The target is human probable ATP-dependent RNA helicase DDX59.

Target sequence: NVRQIILWVEDPAKKKKLFEILNDKKLFKPPVLVFVDCKLGADLLSEAVQKITGLKSISIHSEKSQIERKNILKGLLEGDYEVVVSTGVLGRGLDLISVRLVVNFDMPSSMDEYVHQIGRVGRLGQNGTAITFINNNSKRLFWDIAKRVKPTGSILPPQLLNSP

Starting antibody Fv, numbered sequentially along each chain: VH: QVQLQESGPGLVKPSQTLSLTCTVSGYTFTDYWIHWVRQAPGQGLEWMGIINPSGGHTSYAQKFKDRLTISKDTSKNQVVLTMTNMDPVDTATYYCARLHLDFSGLYFDYWGHGTLVTVSS VL: DIVMTQTPLSLPVTPGEPASISCRASQSVSRNLAWYQQKPGQAPRLLIYDASNRATGIPPRFSGSGYGTDFTLTINNIESEDAAYYFCQQRGTYPLTFGEGTKVEIK

In silico complex, binder last:
């Protein structure tokens, strides 16, 4: 029910890869939810997305009030924002949101969080895609990622498979 | 060459308003975010807030939000810190620093030399 | 606010020997941790970003490691000019917070 794509992307290349995905007519299906592990990073990345691609983008994280977060997510569903950049789990409001594309710009710190984030895709019977950027910073999770993704038929990066 | 320089009064009386200016050169002013950090004598560093000079977006530490304003003057390549109701506990060296945006991480690669502000009767 | 706790607060060192400084965050900051050096009367200088990446121009004797809550700055082959104040900073959440610092002194 969720197409899980794992891409090997070193940290310096992550921003360029995101812009390539957002410009790819086959992959970009707004609304899009992008996950990062840093609130300052979310603020900066959402600005960069809007500046570089022209897409309507905003950040959301726990420093915003619950009302603000709810309004931003409503705006994402209503087309006021095409891309929302978020940190982590946003609580119960996020559980009701369904998007066409999730990008884990930063791999989450646990597989529980990974599952929660990709679960934003394909709800209400729609198909969707979750793309996750991975590199050696997430080495502790490589086994768990492979165990979850390999049965789906998706091709895993050789750098992940060849890691001891 | 990239330079940041803080300027402003060295002495402020309690309850008065502090105004500090960070003047930058050696790069395009609107390309990098600027933050303010202070350091009380003999103490560690304390983050105060940040501004995006391109659109003027700001974010402040909660403890300062009621009295701190960070603003910009693009024509002068300046960021201005304004803090009301100064108290002797605000005595510190105040730094501005540039946030590096375009690479793998988020870090402050250039700092000003700092300016000491003493709050005393 | 995330509290950053450094140990030790004072570290006497002998030139040519290694030294290590620990930084612990009160909750996970993932890899979002930087290390700075500050010499008397000077602004801080970035050494390490994202826990383990050396900033431009930083000698390879400086290295960082860690993830989540526990981080270490290691200085191999201490030189006399390495006497300074060292501190960590988390950047995972607002407000950005710093450790108390470690004063490295030549014995």

Every structure and outcome here comes from computation, and none has been measured in an experiment.

Is light-chain G to D at position 92 worth making?

Prediction: Probably not; binding is predicted to fall sharply. In the starting design, light-chain G92 makes a backbone-to-backbone hydrogen bond with target K39. With aspartate there, the antibody cannot be placed reliably on the target. A negative charge so near target D37 may be the cause.

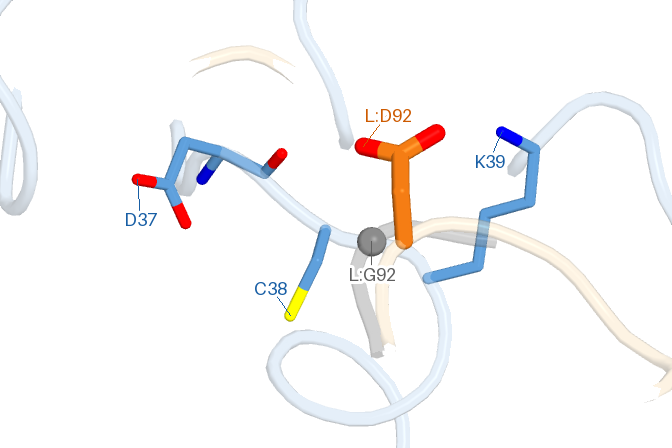
Light-chain G to D at position 92 beside target D37, C38 and K39, with the old residue gray, the new one orange and the target blue. Here and below, any dashes link polar atoms that lie close in one sampled model; the text goes by what most predictions agree on, which may be fewer bonds.

Which direction does binding move with heavy-chain L to Y at position 99 plus L to M at position 101?

Prediction: Nowhere; modelled binding stays about flat. Heavy-chain Y99 keeps leucine's contact with target L40 and adds L44, while heavy-chain M101 reaches beyond target L44 to K15, L45 and A48. The wider contact brings no clear benefit, so both leucines stay.

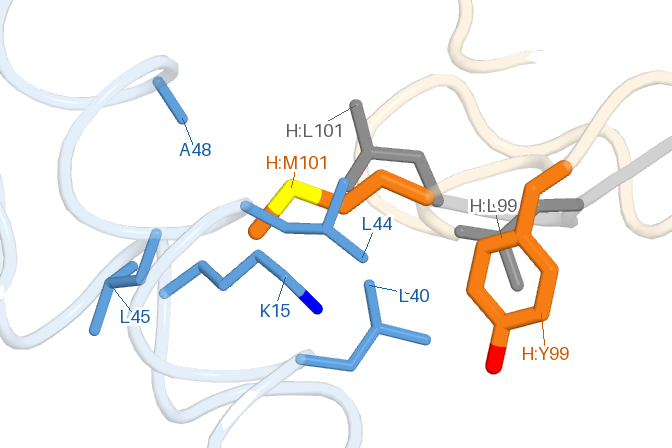
Heavy-chain L to Y at position 99 and L to M at position 101, with target K15, L40, L44, L45 and A48.

Would light-chain N to Y at position 32 plus G to S at position 92 raise or lower binding?

Prediction: Raise it slightly, as computed. Light-chain N32 hydrogen-bonds to target D37 and rests against C38. The tyrosine lies against both and hydrogen-bonds to target D37 and D106, while light-chain S92 preserves the backbone bond to target K39. The ring's longer reach may help, but neither edit is tested alone. Both enter the working design.

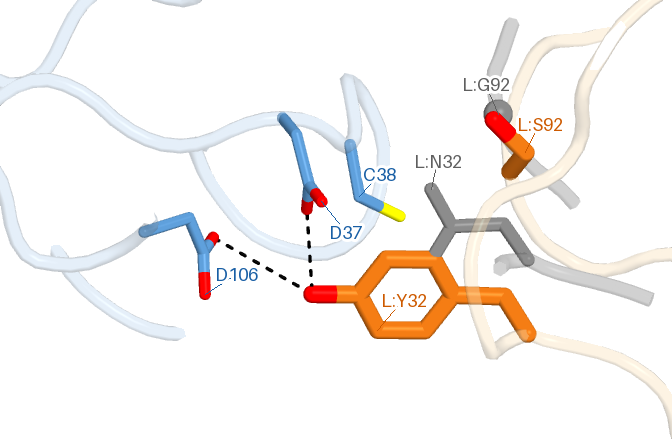
Light-chain N to Y at position 32 and G to S at position 92, with target D37, C38 and D106.

Gain, loss or no change from heavy-chain L to E at position 99?

Prediction: A large expected loss. Heavy-chain L99, in CDR-H3, sits against target L40, whereas the glutamate variant has no dependable bound arrangement. Since tyrosine is tolerated here in a paired edit, the likely problem is putting a charge against a hydrophobic surface.

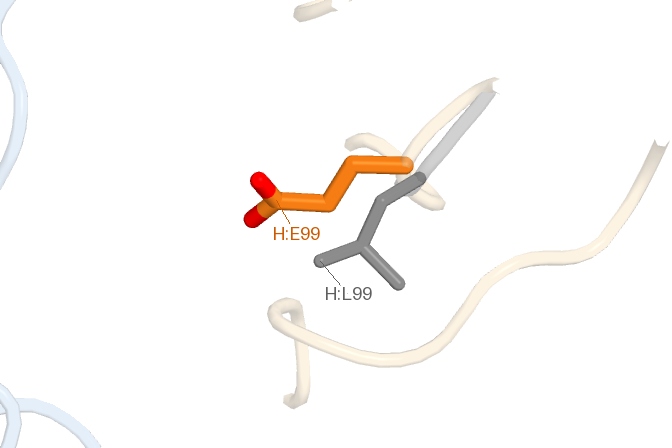
Heavy-chain L to E at position 99, with the old binder laid onto the new pose.

How does light-chain S to D at position 92 compare with the working design in affinity?

Prediction: It falls far short in predicted affinity. Serine's backbone bond to target K39 gives way to a complex too uncertain to interpret. Aspartate fails whether it replaces glycine or serine, suggesting that this CDR-L3 site needs something small and uncharged.

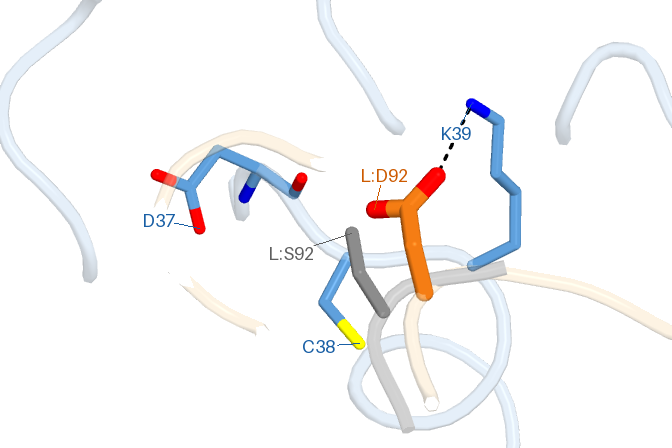
Light-chain S to D at position 92, with target D37, C38 and K39.

Would light-chain T to Y at position 93 be worthwhile?

Prediction: Probably not; a steep drop in binding is expected. Light-chain T93 touches target K39 and hydrogen-bonds to it. With tyrosine, no convincing complex emerges, perhaps because the ring is too bulky for this spot.

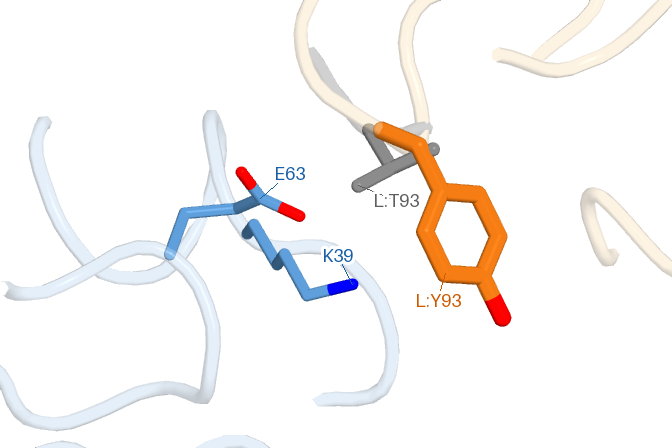
Light-chain T to Y at position 93, with target K39 and E63.

Which way does binding go with heavy-chain W to Y at position 33?

Prediction: Far downward, as modelled. Heavy-chain W33, in CDR-H1, covers target D43 and L44, but the tyrosine variant finds no trustworthy placement. A single ring may be unable to replace tryptophan's broad surface.

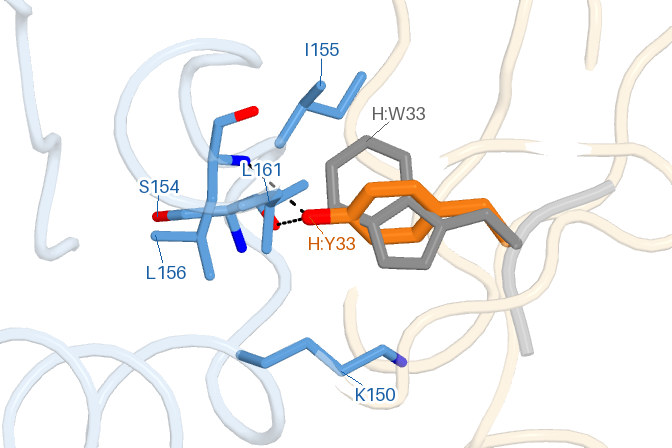
Heavy-chain W to Y at position 33, with the old binder laid onto the new pose near target K150, S154, I155, L156 and L161.

Relative to the working design, would light-chain T to D at position 93 raise or lower binding?

Prediction: It is expected to raise it. Light-chain D93 still leans on target K39 and replaces threonine's hydrogen bond with a salt bridge. That attraction, from a compact side chain, seems to outweigh repulsion from nearby target E63. Aspartate thus fares very differently at two adjacent positions. This edit is carried forward.

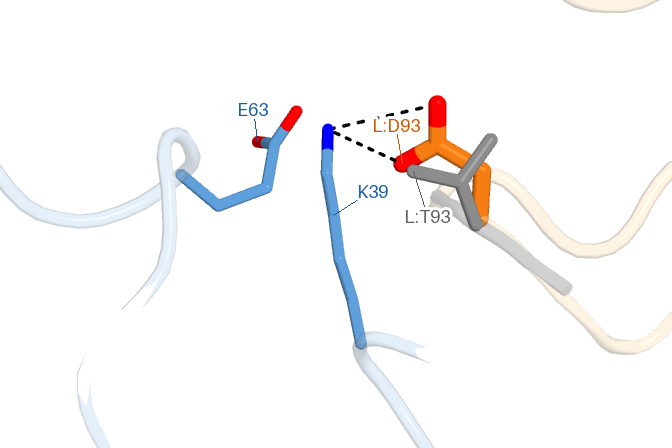
Light-chain T to D at position 93, with target K39 and E63.

Gain, loss or no change from heavy-chain L to M at position 101 alone?

Prediction: Essentially no change in computed binding. Both side chains rest on target L44, so either hydrophobic residue appears to serve. Elsewhere, heavy-chain W33 gains contact with target L40, while light-chain R31 and Y32 lose their bonds to target D106. The working design keeps leucine.

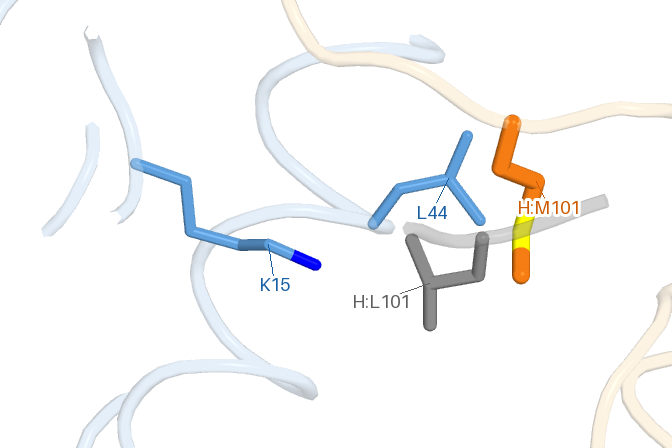
Heavy-chain L to M at position 101, with target K15 and L44.

How does the affinity of light-chain R to W at position 91 compare with that of the working design?

Prediction: The variant is predicted to outperform it. Light-chain R91 only grazes target C38 and L40, whereas tryptophan settles against L40. Heavy-chain W33 also gains contact with that leucine, although light-chain Y32 loses its hydrogen bond to target D37. An aromatic face probably suits this hydrophobic patch better than a charged group does. The edit joins the working design.

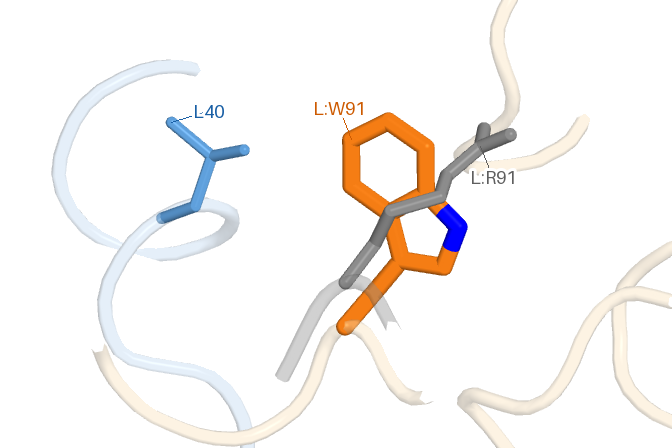
Light-chain R to W at position 91, with target L40.

Is it worth making light-chain Y to F at position 94?

Prediction: Probably not; binding is predicted to weaken. Phenylalanine keeps the ring's contacts with target K39, L40 and E63 but lacks the hydroxyl that hydrogen-bonds to D43. Losing that bond is the simplest explanation, though heavy-chain W33 also loses one to target E47.

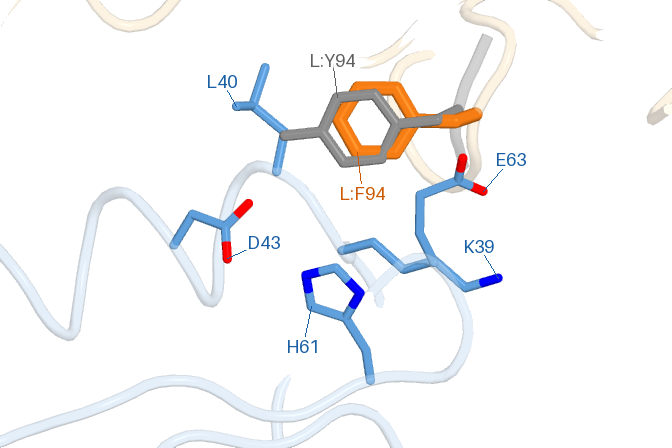
Light-chain Y to F at position 94, with target K39, L40, D43, H61 and E63.

Where does binding move with heavy-chain W to K at position 33 plus light-chain S to Y at position 30?

Prediction: Modelled binding moves sharply downward. Heavy-chain K33 keeps contact with target L44 and trades a hydrogen bond to E47 for a salt bridge, but no longer touches L40. Heavy-chain N52 also loses its bond to target E47. Light-chain Y30 contacts target D37, as serine does. Removing tryptophan is a plausible cause, given the earlier trial at that position, but the two edits cannot be separated here.

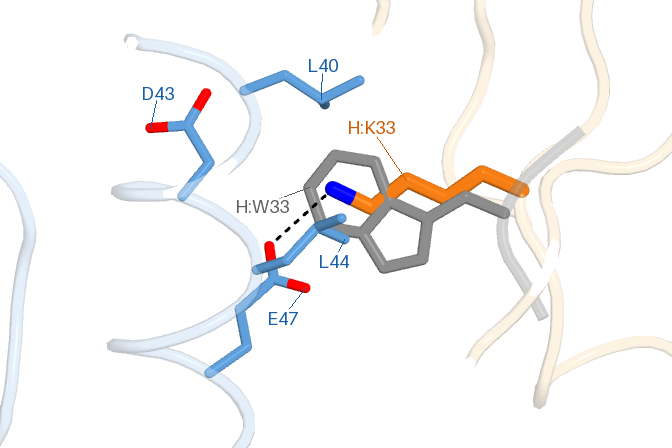
Heavy-chain W to K at position 33, with target L40, D43, L44 and E47.

Should heavy-chain L to Q at position 106 raise or lower binding?

Prediction: Lower it, by a large computed margin. Heavy-chain L106, in CDR-H3, only brushes target C38, G41 and L44, and glutamine lightly touches these and L40. Elsewhere, heavy-chain W33 loses its bond to target E47, and contacts around target D37 rearrange. These shifts do not readily explain so large a loss.

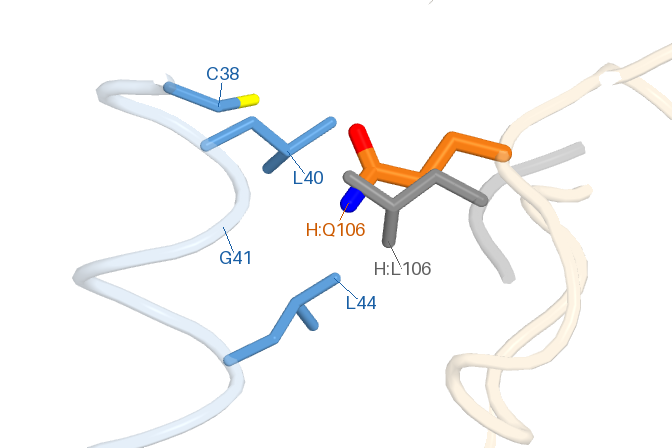
Heavy-chain L to Q at position 106, with target C38, L40, G41 and L44.

Gain, loss or no change from heavy-chain L to N at position 106?

Prediction: No appreciable change is expected. Where leucine makes only glancing contact, asparagine hydrogen-bonds to target K15 and rests on L44. This may offset losses elsewhere, including the bond from heavy-chain W33 to target E47. Polarity alone therefore seems unlikely to explain the glutamine result. Leucine stays.

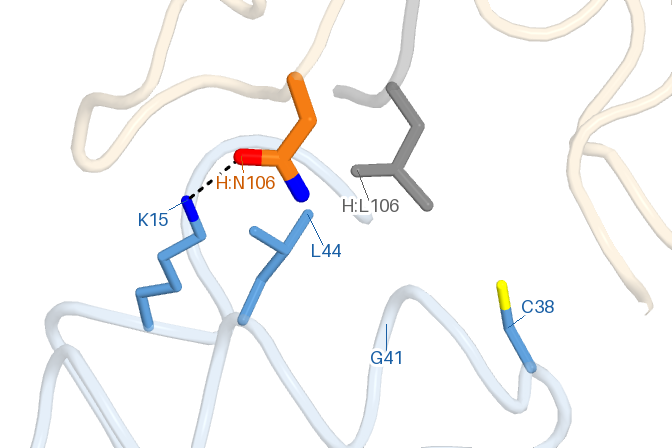
Heavy-chain L to N at position 106, with target K15, C38, G41 and L44.

Which design comes out best overall?

It is the working design with four light-chain edits: N to Y at position 32, R to W at position 91, G to S at position 92 and T to D at position 93. Its predicted binding is far better than that of the starting design, and its modelled interface carries moderate confidence.

Final sequence: VH: QVQLQESGPGLVKPSQTLSLTCTVSGYTFTDYWIHWVRQAPGQGLEWMGIINPSGGHTSYAQKFKDRLTISKDTSKNQVVLTMTNMDPVDTATYYCARLHLDFSGLYFDYWGHGTLVTVSS VL: DIVMTQTPLSLPVTPGEPASISCRASQSVSRYLAWYQQKPGQAPRLLIYDASNRATGIPPRFSGSGYGTDFTLTINNIESEDAAYYFCQQWSDYPLTFGEGTKVEIK

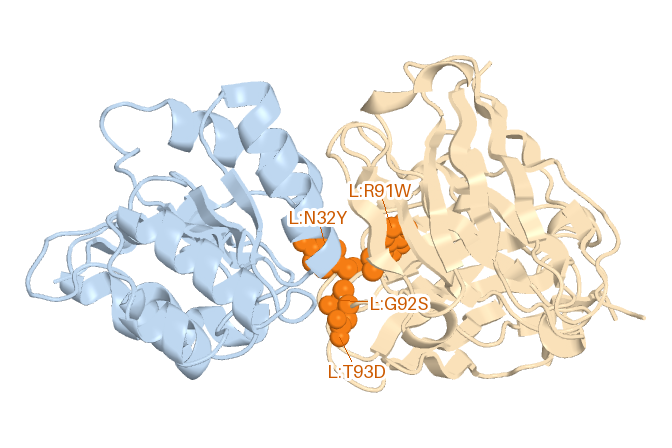
The whole final complex, with the target pale blue, the binder pale orange and side chains that differ from the start as orange spheres.

What does this target want from a binder?

The predictions favor hydrophobic cover over target L40 and L44, supplied by heavy-chain W33 and L99 and light-chain W91. Around target K39, they favor three light-chain features: a small neutral residue at position 92 making the backbone bond, a compact acidic one at 93 for the salt bridge, and tyrosine at 94, whose hydroxyl reaches target D43. Light-chain Y32 fits against target D37, C38 and D106, though its slight benefit is seen only together with light-chain S92.

In the light chain, the predictions disfavor aspartate at position 92, tyrosine at 93 and phenylalanine at 94. In the heavy chain, they disfavor giving up W33, placing glutamate at 99 or placing glutamine at 106. Methionine at heavy-chain position 101 and asparagine at 106 are tolerated, but offer no predicted gain.